Client: The target is an Imm1 family immunity protein from Jatrophihabitans sp.

Target sequence: MRFRYFDPLQQEIVEGELVDSDQVVELVGVVTGLRADCSPALEFADLDGSSLVLGIAHDRAVVLWTTADGTTRHSVGAHADRITFDYFGACTQVPGHYSVPLADAVDAAGGYVDAVSSGAALVGVGGRAARPSLPLALD

Starting minibinder: SRFEMTPEARRLFREVAGDRPASATAQREGDRFVLQLTIDGVAYRGPVIAASPEDALPLFEFQLKALKRSQ

Folding the sequences together gives this model.
């Protein structure tokens, strides 16, 4: 599957391929290292047209994912201050209760990557393995 | 619980739709809130699905940003 983020220092989109959840952790370190106060969003995308976006703010993150049919959902967590992140050059602010602890958001993104890479997990759970393991409204 | 677009969301909506006839419709469906963008009388993308009306607009704004980026 593919990853993308906007590098604010080079003013260009960085993209590449990944195959496992360990690479998600690496990429989180990269984007937070580029800019901590408004980190570049991480986008993970499958060939089926689905995607998952991490909006990272310090020790919290939001998970915004789109299924292949174009339906978009958000993570739900504890009530907190608004989250601000850089969505490909556009400053983006979302409600704080979208956000979850960063570790949980990373786990959700890793689960999506692992499910896509394995292929078989998607069939077995009706798309649950391709979804975040966060308290979301699931279909 | 009146559902109003922010000035930024309205600007993004116009940038995505251009001069085409467009609307955003919102409905409560069970314990979820569903907002659908329609351009030229057809669904332009899949809906946003949020836990509450307050959550639907920020998620719709995000979807608009993503659509703008793909244009």
């Amino acid at each position: 599957m593919r990853f993308r983020y906007f590098d604010p220092l080079q003013q260009e989109i960085v993209e590449g391929e990944l195959v496992d959840s360990d690479q998600v952790v690496e990429l989180v370190g990269v984007v937070t290292g580029l800019r901590a106060d408004c980190s570049p969003a991480l986008e993970f995308a499958d060939l089926d047209g689905s995607s998952l976006v991490l909006g990272i703010a310090h020790d919290r993150a939001v998970v915004l994912w789109t299924t292949a049919d174009g339906t978009t959902r958000h993570s739900v967590g504890a009530h907190a201050d608004r989250i601000t992140f850089d969505y490909f050059g556009a400053c983006t602010q979302v409600p704080g209760h979208y956000s979850v602890p960063l570790a949980d958001a990373v786990d959700a993104a890793g689960g999506y990557v692992d499910a896509v890479s394995s292929g078989a997990a998607l069939v077995g759970v009706g798309g649950r393995a391709a979804r975040p393991s966060l308290p979301l409204a699931l279909d | 619980s009146r559902f109003e677009m922010t000035p930024e969301a309205r600007r993004l909506f116009r940038e995505v739709a251009g001069d085409r006839p467009a609307s955003a419709t919102a409905q409560r469906e069970g314990d979820r809130f569903v907002l659908q963008l329609t351009i030229d009388g057809v669904a332009y993308r899949g809906p946003v699905i949020a836990a509450s009306p307050e959550d639907a607009l920020p998620l719709f704004e995000f979807q608009l940003k993503a659509l703008k980026r793909s244009q």

Consultant: All structures and outcomes here are computed predictions, not measurements.

Client: What does V48->L/L59->I do to the binder?

Consultant: Predicted binding is far weaker than for the starting design, our template. Binder V48, in strand 3, only grazes target T72, while L59, in helix 2, rests against target T72, R73 and H74. The mutant cannot be placed reliably. Both mutations stay hydrophobic, so shape may matter.

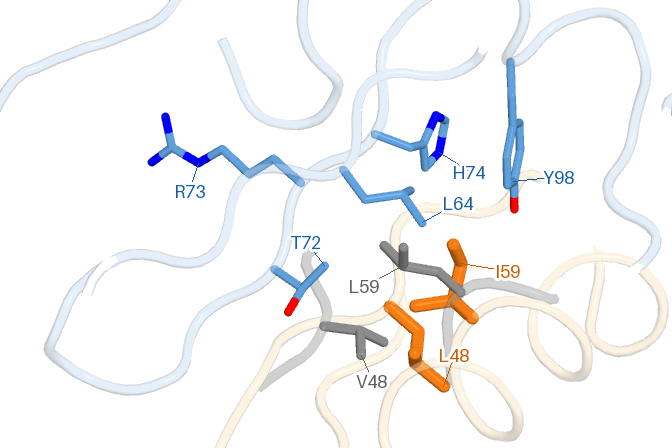
V48->L/L59->I near target T72, R73 and H74, with old side chains gray, new ones orange and target residues blue. Throughout, dashed lines are the polar contacts of just the one model drawn; some don't hold up in repeat predictions, and the text doesn't count them.

Client: And I49->L/F62->L?

Consultant: It comes out far behind in the prediction. Binder I49, in strand 3, touches target T71 and R73 and pairs backbones with T72. In helix 2, F62 nestles against target V53, L64, T72 and Y87. Leucine may fit either site poorly, but no dependable pose shows which.

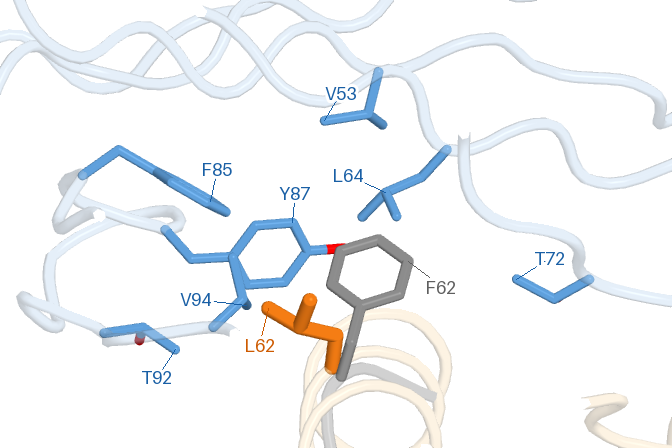
F62->L beside target V53, L64, T72 and Y87.

Client: What about L59->D/F62->L?

Consultant: This is expected to reduce affinity sharply, and the binder's placement becomes uncertain. Besides losing the ring at 62, it puts a charge where leucine covers target T72, R73 and H74. Burying a carboxylate is usually costly.

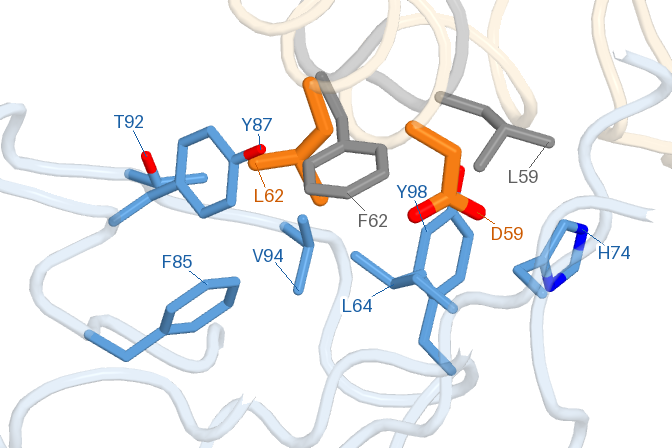
L59->D/F62->L overlaid on the template's pose, near target L64, H74 and Y87.

Client: How does D55->M/F62->L fare?

Consultant: Far behind in the prediction, with no trustworthy pose. Binder D55, in helix 2, hydrogen-bonds to target H97 and, through backbone, Y98. Methionine is a poor substitute for its polar side chain. F62->L is a recurring suspect, though never tested alone.

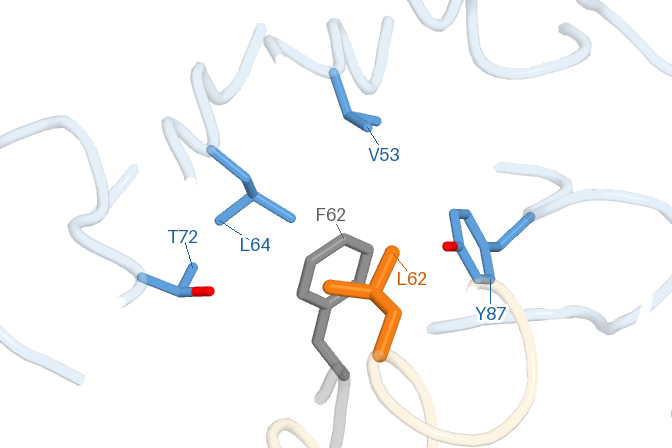
F62->L among target V53, L64, T72 and Y87.

Client: What happens with R45->Y/V48->M?

Consultant: Predicted binding is much weaker. Binder loop residue R45 merely brushes target T66 and G70, as V48 does T72. Such light contacts don't explain why the mutant lacks a reliable pose.

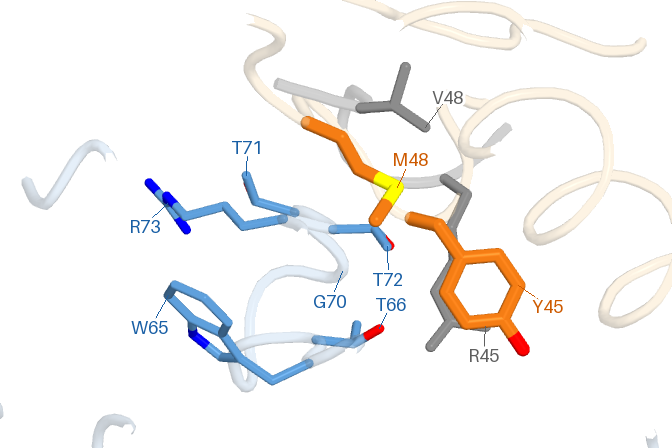
R45->Y/V48->M overlaid on the template's pose, near target T66, G70 and T72.

Client: And I49->A/R69->K?

Consultant: Expected affinity is greatly reduced, and no convincing complex forms. Alanine trims the side chain lying on target T71 and R73. Binder R69, in helix 2, forms a salt bridge with target E43, hydrogen-bonds to Y87 and touches F88. Lysine keeps the charge but may not reproduce that network.

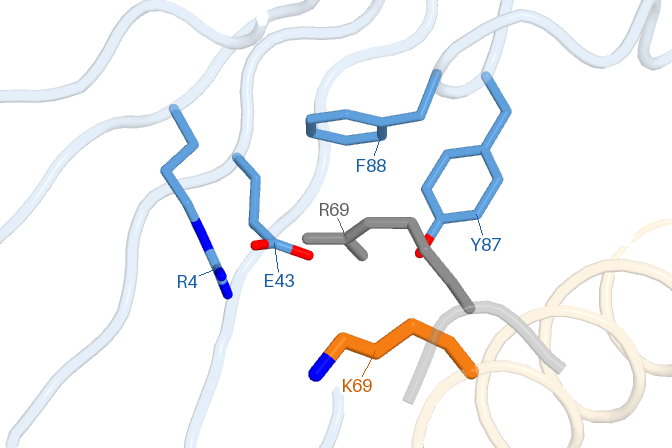
R69->K overlaid on the template's pose, near target E43, Y87 and F88.

Client: What about S52->T/F62->Y?

Consultant: Predicted binding is stronger, so this becomes the template. Binder loop position 52 makes no lasting contact either way. Y62 keeps phenylalanine's contacts with target V53, L64, T72 and Y87, suggesting a ring suits this largely hydrophobic patch. The pose shifts: binder R32 and I49 reach target L138, binder G46 gains a backbone hydrogen bond with target D69, and I49 leaves target R73. Neither mutation can take sole credit.

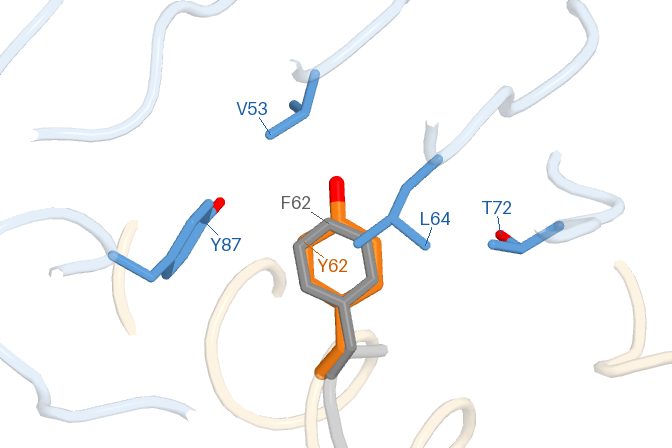
F62->Y beside target V53, L64, T72 and Y87.

Client: How does Q63->S/K65->L compare?

Consultant: It falls far behind in the prediction. In helix 2, Q63 skims target G70 and T72, and serine skims only T72. L65 still touches target Y87 and A90 but loses lysine's hydrogen bonds to T92 and the C91 backbone. Binder G46 also releases target D69. Those lost bonds plausibly explain the drop.

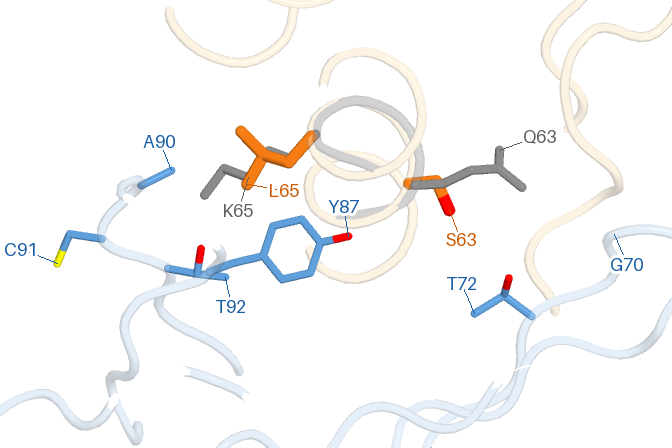
Q63->S/K65->L near target T72, Y87, C91 and T92.

Client: And G46->K/R69->K?

Consultant: Modelled binding is far weaker, with the pose unresolved. Glycine's flexibility may help the binder's loop bond to target D69, and arginine's broad charged tip may better span target E43 and Y87. Either loss could matter.

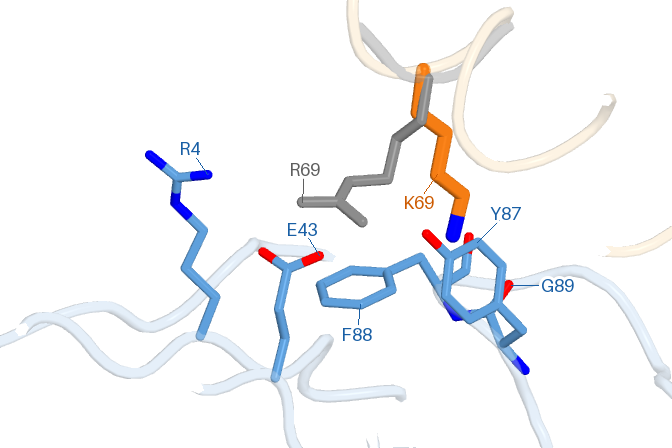
R69->K overlaid on the template's pose, beside target R4, E43, Y87 and F88.

Client: What does A9->V/R10->A do?

Consultant: It is expected to enhance affinity, and both mutations join the template. These helix 1 positions have no stable target contact before or after. Binder I49 regains target R73, so the effect may be indirect, but the contacts don't show how.

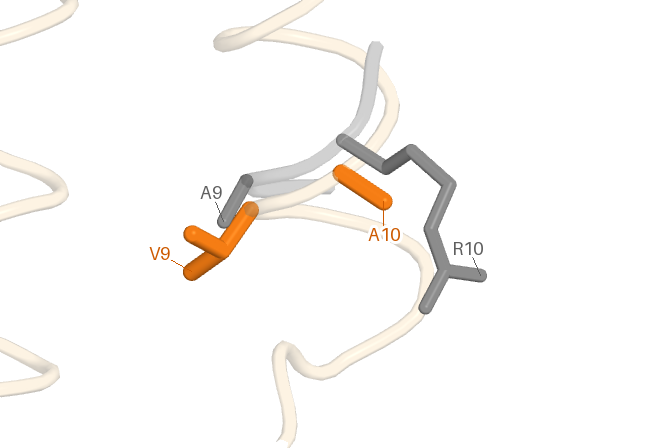
A9->V/R10->A, with no target residue close enough to draw.

Client: What about F33->Y/P53->E?

Consultant: That comes out behind in the prediction. Either ring at 33, in strand 2, just grazes target L138, and neither residue at 53, in helix 2, holds a target contact. The interface offers no clear explanation.

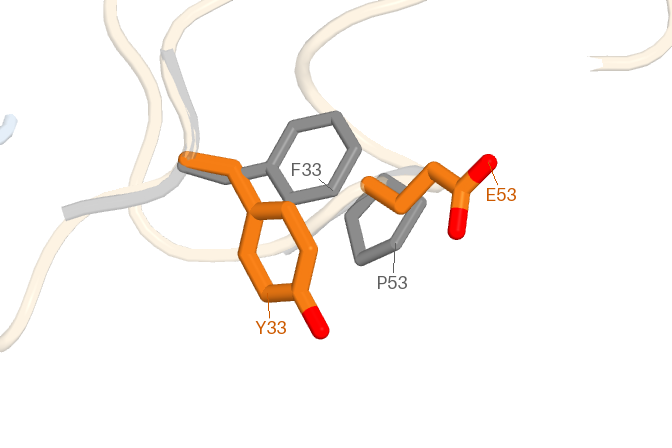
F33->Y/P53->E, with no target residue in drawing range.

Client: And T6->S/T25->V?

Consultant: Predicted binding is about the same, so the template stays. Binder positions 6, in a loop, and 25, in strand 1, don't consistently engage the target in either form.

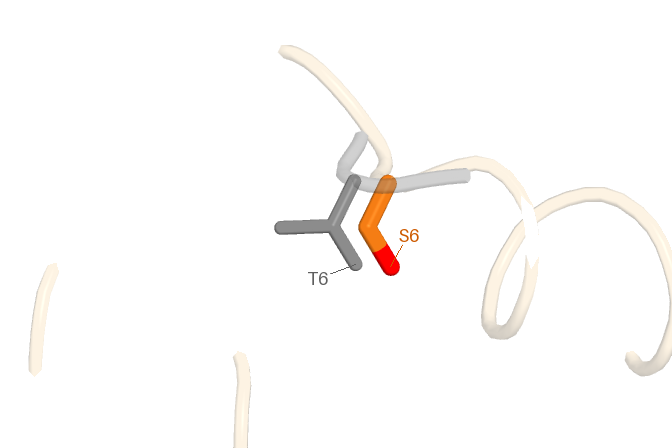
T6->S, with no target residue near enough to show.

Client: How about T25->V/P53->E?

Consultant: It comes out roughly level in the prediction and isn't kept. Neither position gains or loses a contact. This hints that F33->Y drives the earlier setback, without proving it.

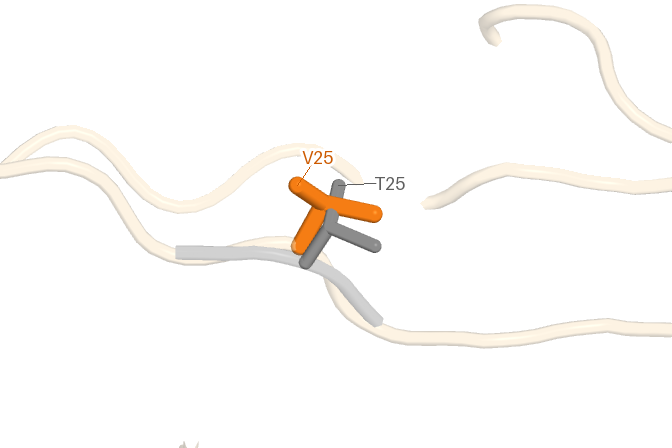
T25->V, with no target residue close enough to draw.

Client: What happens with D31->A/P58->D?

Consultant: The pair is expected to reduce affinity greatly, leaving no credible pose. Binder loop residue D31 lightly touches target L138, while P58, in helix 2, sits against target P95. A charged aspartate probably suits that nonpolar contact poorly, though the mutations aren't separated.

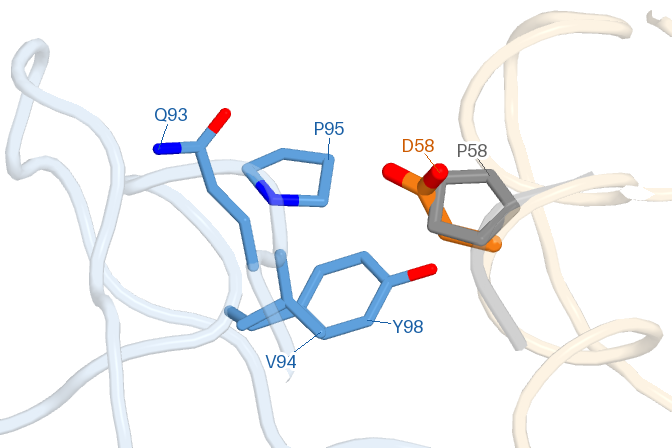
P58->D overlaid on the template's pose, near target P95 and Y98.

Client: And D55->L/L59->T?

Consultant: Predicted binding is much weaker, and the placement is doubtful. Leucine's side chain cannot hydrogen-bond to target H97, and the smaller, more polar threonine probably covers target T72, R73 and H74 less well.

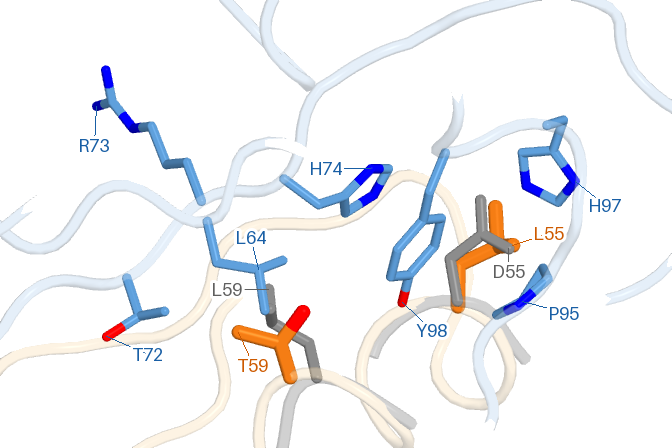
D55->L/L59->T overlaid on the template's pose, near target T72, H74, H97 and Y98.

Client: What about A51->V/Y62->Q?

Consultant: The prediction puts it far behind, without a settled pose. Binder loop residue A51 only skims target L138, and valine adds bulk there. Glutamine removes the ring lying against target V53, L64, T72 and Y87, plausibly the larger loss.

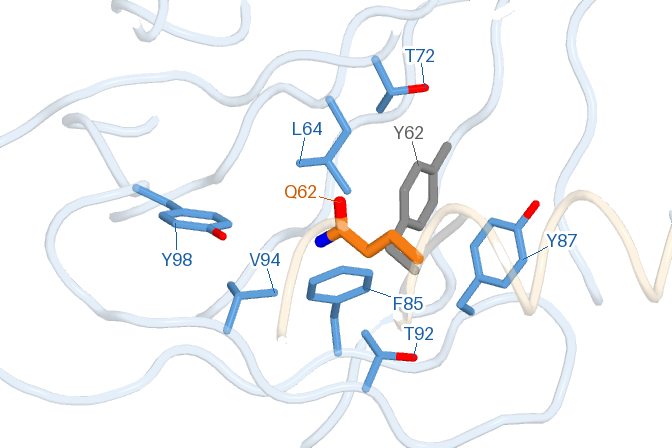
Y62->Q overlaid on the template's pose, near target L64, T72 and Y87.

Client: Which design is best overall?

Consultant: The template carrying A9->V/R10->A/S52->T/F62->Y. It comes out far ahead of the start in the prediction, with a confidently modelled interface.

Its sequence: SRFEMTPEVARLFREVAGDRPASATAQREGDRFVLQLTIDGVAYRGPVIAATPEDALPLFEYQLKALKRSQ

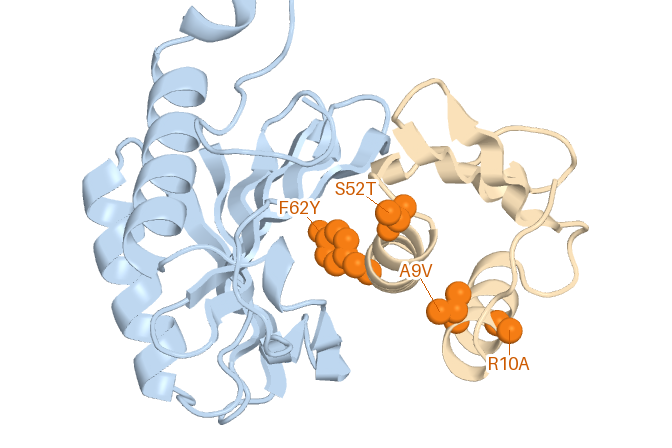
The final complex, with the target pale blue, the binder pale orange and side chains differing from the start as orange spheres.

Client: What does this target want from a binder?

Consultant: The predictions favor an interface carried by helix 2 and a stretch of paired backbone. On the helix, they favor an aromatic ring at 62 against target V53, L64, T72 and Y87, leucine at 59 over target T72 to H74, proline at 58 against target P95, and a small A66 beside target Y87. Polar side chains flank these: D55 for target H97, K65 for target C91 and T92, and R69 for target E43 and Y87.

Binder G46 bonds to the backbone of target D69, and P47 and I49 to that of target T72, while I49 and R32 rest on target L138.

The predictions argue against removing the ring, charging the nonpolar contacts or stripping the hydrogen-bonding side chains, and even conservative interface swaps can be costly. Positions away from the target appear more tolerant, though not inert. Since all mutations come in pairs, each single-residue preference remains an inference.